# Editing a minibinder against inosine-5'-monophosphate dehydrogenase

Our target was an archaeal inosine-5'-monophosphate dehydrogenase.

Target sequence: MSAMKVRDLMSYPIATVCPEATVLEAIRRMVGEKKGSVLVARDGLLKECMGIVTTSQIFQKVFARGLDPASVAVSEIMTVAPLISIDLDASTSDAAELMLRHNIRRLPVVAEGALVGIVTSKDLLACVR

Starting binder sequence: SQFLFLFKLELVEMFLLKKIFEFVDREERERGKRSKRERERRARNFYLLVARTYNILVEKIRQ

Every complex here was modeled, so structures and binding outcomes alike are predictions, not measurements.

## Step 1: L6W

Now, when it came to L6W, predicted binding got better. Leu6, on the binder's first helix, had touched only the target's Arg105. Tryptophan kept that contact and also reached target Met99, Leu100, Asn103, Ile104 and Ser121. Its broad ring presumably covered surface that leucine left exposed. The edit was carried forward.

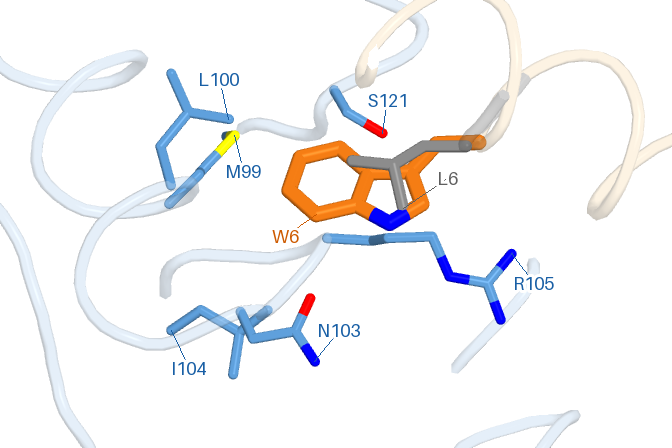
L6W among target Met99, Leu100, Ile104 and Arg105, with the old side chain gray, the new one orange and target residues blue. Throughout, dashed lines are the polar contacts of just the one model drawn; the text follows the consensus of the predictions, so the two can differ.

## Step 2: I20K

Here's my read on I20K: a large predicted loss in affinity. Farther along the first helix, the binder's Ile20 had rested against target Phe63. Lysine still touched that ring and added target Pro69, but a charge in such greasy surroundings was probably costly. Isoleucine stayed.

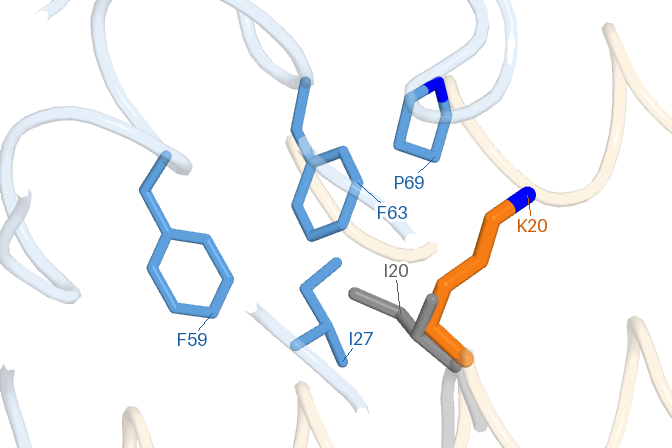
I20K beside target Ile27, Phe59, Phe63 and Pro69.

## Step 3: W6M

Note that W6M was expected to weaken the complex. Methionine held on to the target's Arg105 and Ser121 but lost Met99, Leu100, Asn103 and Ile104. A slim, flexible chain apparently could not replace the wide ring, so tryptophan remained.

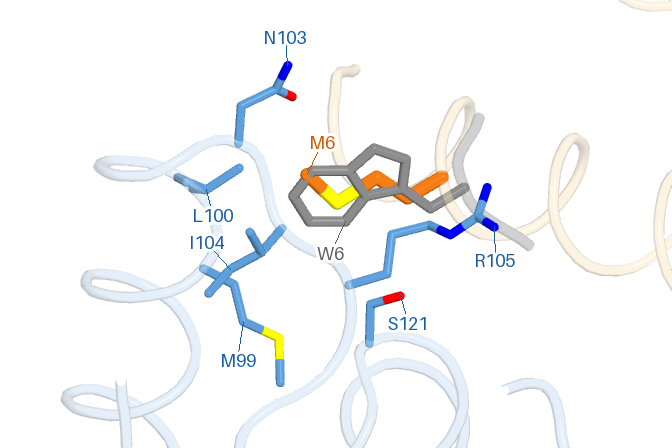
W6M with target Met99, Leu100, Arg105 and Ser121.

## Step 4: I20W

Per the model, I20W impaired recognition of the target, and it was dropped. Tryptophan actually touched more of the target, adding Leu24, Ile27 and Pro69 to Phe63, but the binder's Val24 lost its contact with target Leu24. The ring may have crowded the site: extra contacts need not mean a better fit.

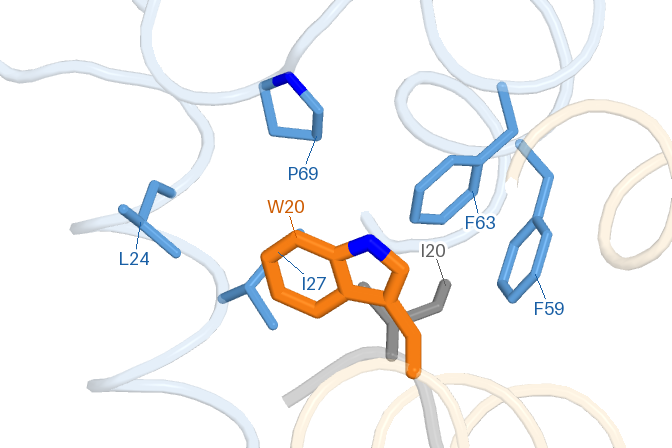
I20W near target Leu24, Ile27, Phe63 and Pro69.

## Step 5: L16K/L17Y

When it came to L16K/L17Y, predicted binding got far worse. The binder's Leu16 had leaned on target Phe59, and its Leu17 on target Ile27, Thr55 and Phe59. The variant could not be placed reliably, leaving no new contacts to interpret. Added charge, added bulk or both may have spoiled this nonpolar patch. Neither edit was kept.

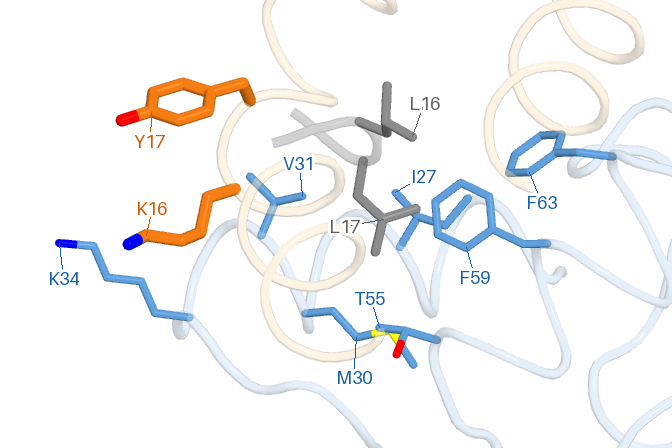
L16K/L17Y laid onto the earlier design's pose, near target Ile27, Thr55 and Phe59.

## Step 6: R44K

My read on R44K: probably no real difference in predicted affinity. Arg44, on the binder's second helix, had hydrogen-bonded to the backbone of target Gly66, whereas lysine found no lasting partner. That bond seemed to be worth little. The best design so far kept arginine.

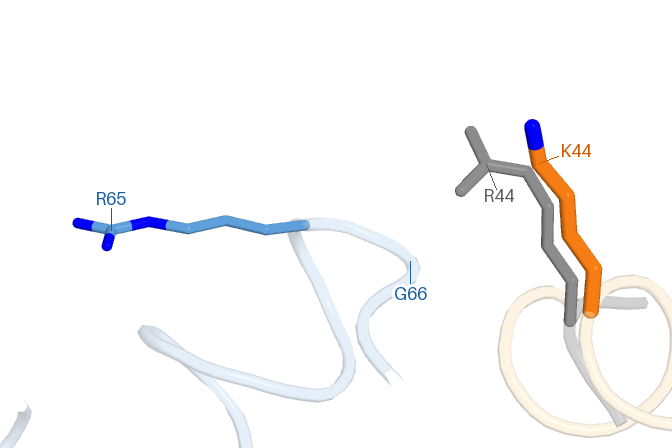
R44K next to target Arg65 and Gly66.

## Step 7: L17Y

Note that L17Y alone was expected to weaken the complex greatly. Tyrosine retained leucine's target contacts, added Met30 and Ile58, and hydrogen-bonded to the Thr55 backbone. Those contacts did not explain the loss, though a large, polar-tipped ring may have strained a site suited to leucine. The edit was discarded.

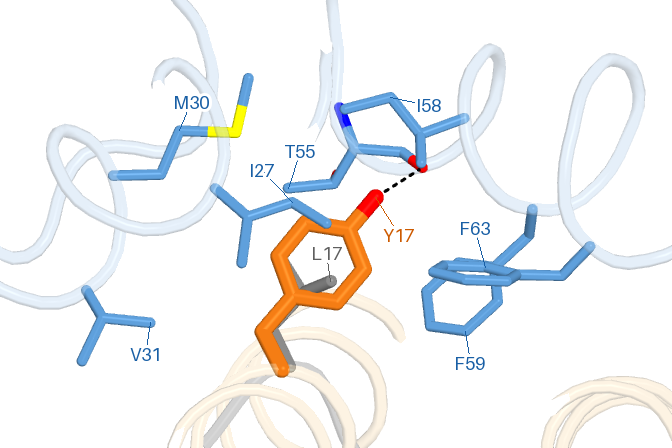
L17Y among target Ile27, Met30, Thr55, Ile58 and Phe59.

## Step 8: F7E

According to the model, F7E enhanced recognition of the target. Phe7, on the binder's first helix, had lain against target Lys122 and Leu125. Glutamate kept the leucine contact and formed a salt bridge with target Arg129. An acid plausibly suited this positively charged neighborhood better than an aromatic ring. F7E joined L6W in the best design so far.

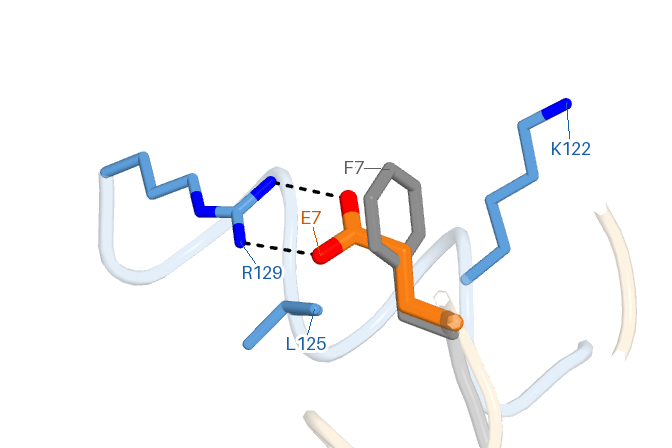
F7E with target Lys122, Leu125 and Arg129.

## Step 9: I20K

Now, with I20K applied to this updated design, predicted binding again got far worse. Lysine once more touched target Phe63 and Pro69, where isoleucine had touched only the former. A new hydrogen bond from binder Tyr47 to target Asp68 apparently could not offset the misplaced charge, and the edit was dropped.

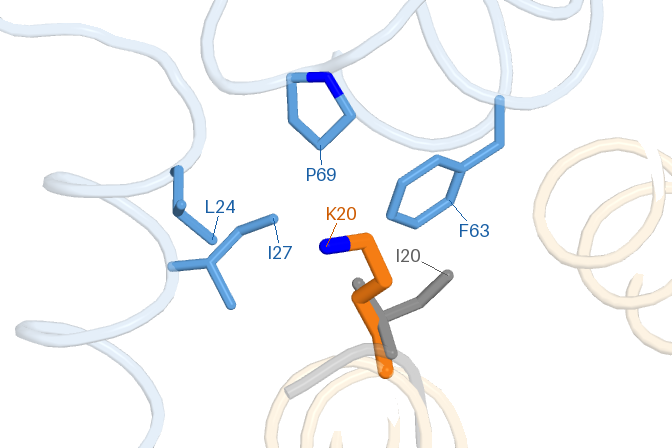
I20K near target Leu24, Ile27, Phe63 and Pro69.

## Step 10: E10D

Here's how I read E10D: computed affinity was about the same. The binder's Glu10 had formed a salt bridge with target Arg106, and aspartate paired with both Arg105 and Arg106. Either acid seemed adequate beside these arginines, so glutamate stayed.

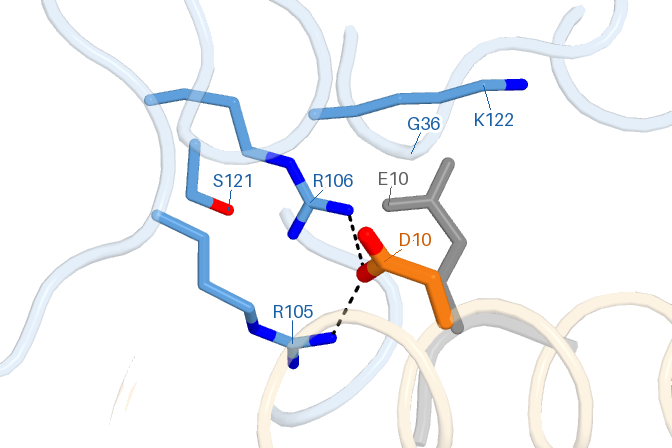
E10D facing target Arg105 and Arg106.

## Step 11: Q2R/R44H

Note that Q2R/R44H was expected to leave the complex about as stable as before. Binder Arg2 kept glutamine's contact with target Leu100 and added hydrogen bonds to that residue's backbone and to target Asn103. Binder His44 let go of target Gly66. The effects may have canceled, or both may have been small. Neither edit was carried forward.

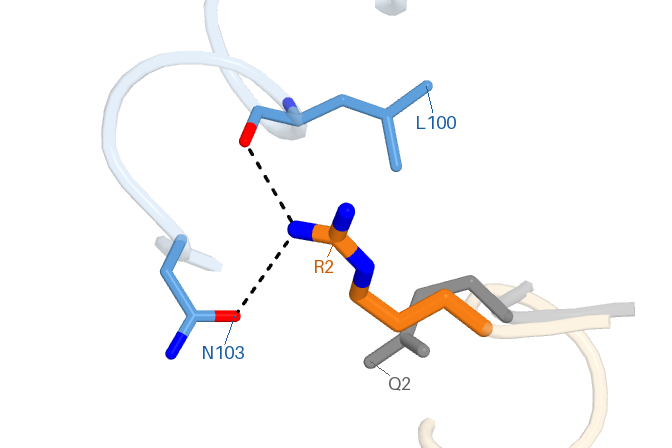
Q2R beside target Leu100 and Asn103.

## Step 12: I20V/Y47I

Per the model, I20V/Y47I enhanced recognition, and both edits were kept. Binder Val20 still met target Phe63. On the second helix, binder Ile47 preserved tyrosine's contacts with target Phe63, Leu67, Asp68 and Pro69, and added Gly66. Smaller nonpolar side chains may have settled more comfortably around that phenylalanine, but this step alone could not apportion the credit.

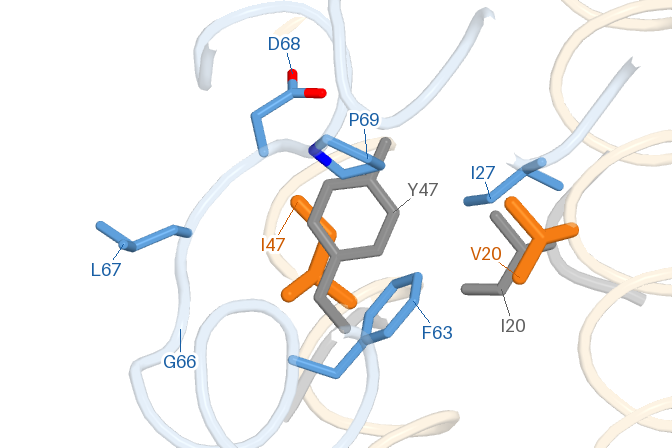
I20V/Y47I around target Phe63 and the loop from Gly66 to Pro69.

## Step 13: W6F/E13T

As for W6F/E13T, predicted binding got far worse. Binder Phe6 fell short of target Met99, Leu100 and Asn103. Binder Thr13 lost glutamate's hydrogen bonds to target Thr55 and Ser56, along with its salt bridge to target Arg105. Either loss could have mattered, and both edits were rejected.

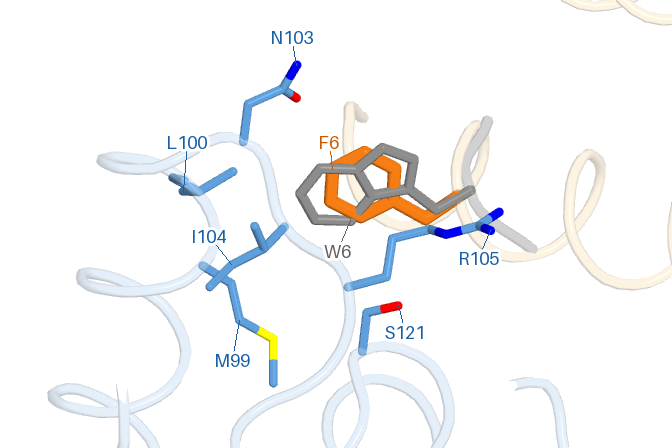
W6F among target Met99, Leu100, Asn103 and Arg105.

## Step 14: L9F/L17R

My read on L9F/L17R: a steep loss in predicted affinity. Binder Phe9 only grazed target Arg105, where leucine had rested. Binder Arg17 abandoned target Ile27 and Phe59 for Met30 and Val31, hydrogen-bonding to target Thr55 and the Lys35 backbone. Given step 7, I suspected the loss of leucine's fit at position 17, though the edits were not separated. Both leucines stayed.

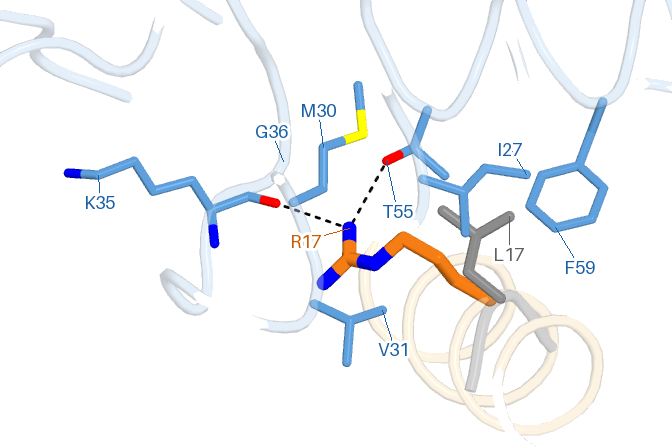
L17R with target Ile27, Met30, Val31, Lys35, Thr55 and Phe59.

## Step 15: V50W

Note that V50W was expected to weaken the complex severely. Val50, on the binder's second helix, had touched both Phe59 and Phe63 of the target, while tryptophan touched only Phe63. It was probably too bulky to nestle against both rings, and valine remained.

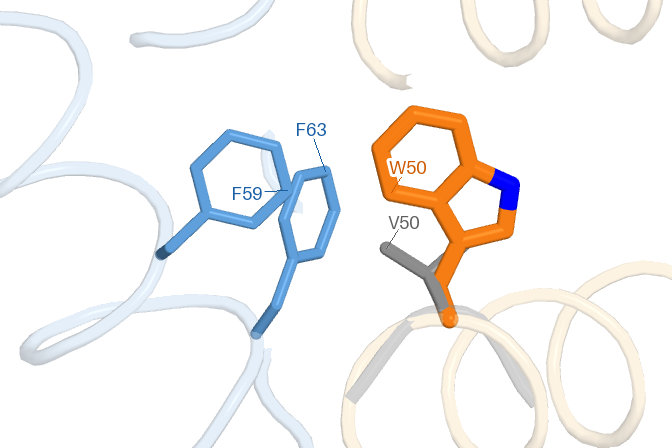
V50W beside target Phe59 and Phe63.

## Step 16: I47Y

In the model, I47Y left recognition essentially intact. The restored tyrosine touched target Phe63, Asp68 and Pro69, giving up Gly66 and Leu67. Because undoing this half of step 12 changed so little, I20V was the likelier source of that gain. The best design so far retained isoleucine.

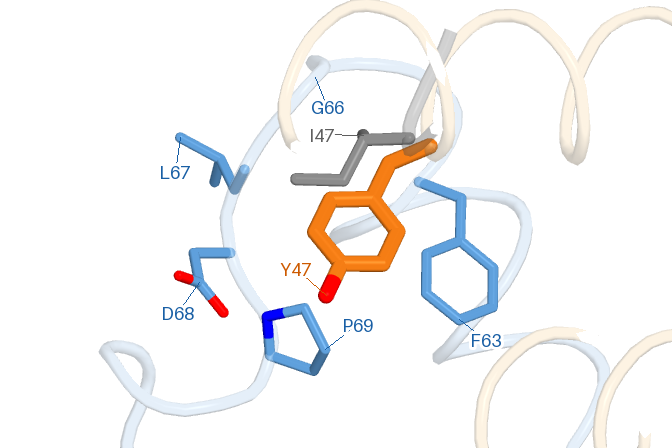
I47Y near target Phe63 and the loop from Gly66 to Pro69.

## Step 17: W6V/E13Q

Now, when it came to W6V/E13Q, predicted binding got worse. Binder Val6 merely brushed target Arg105, and binder Gln2 and Phe3 lost contacts nearby. Binder Gln13 kept the hydrogen bonds to target Thr55 and Ser56 but, being neutral, gave up the Arg105 salt bridge. Lost packing and lost charge were both plausible causes. Neither edit was kept.

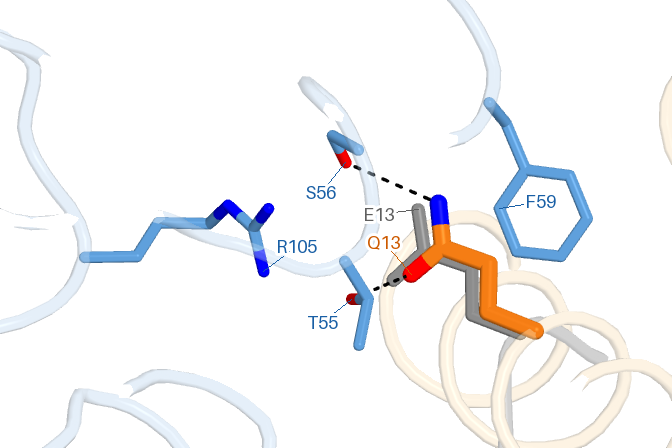
E13Q with target Thr55, Ser56, Phe59 and Arg105.

## Step 18: F21Y

Here's my read on F21Y: probably no real difference in modeled affinity. Either ring at this first-helix position lay against target Arg28 and Val31, and the added hydroxyl seemed to contribute little. Phenylalanine stayed.

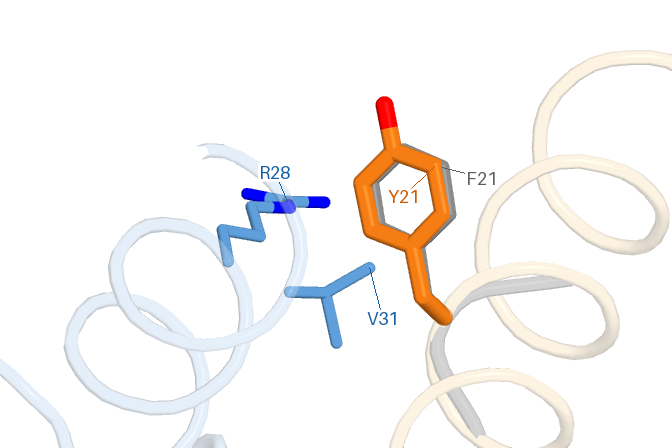
F21Y against target Arg28 and Val31.

## What the predictions favored

The best design overall carried L6W/F7E/I20V/Y47I. It was predicted to bind far better than the starting design, with a confidently modeled interface.

Final binder sequence: SQFLFWEKLELVEMFLLKKVFEFVDREERERGKRSKRERERRARNFILLVARTYNILVEKIRQ

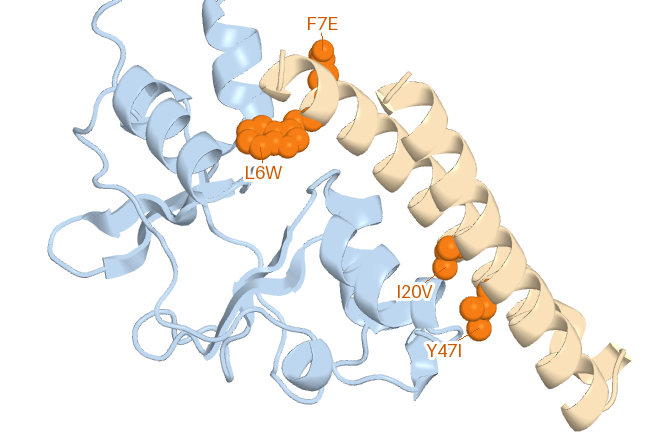
The whole final complex, with the target pale blue, the binder pale orange and side chains that differ from the start as orange spheres.

So what did this target want? At one end of the interface, the predictions favored a broad tryptophan at binder position 6, spanning target Met99, Leu100 and Arg105. They also favored acids facing the target's arginines: glutamate at binder position 7, either acid at 10, and probably glutamate at 13, although that residue was never edited alone.

Around target Phe59 and Phe63, they favored modest nonpolar side chains, namely the binder's Leu17, Val20 and Val50. Binder positions 21, 44 and 47 tolerated the alternatives tried. The things to avoid in the binder were a smaller side chain at 6, a positive charge at 20 and possibly 17, and large rings at 17, 20 or 50, even when they touched more of the target.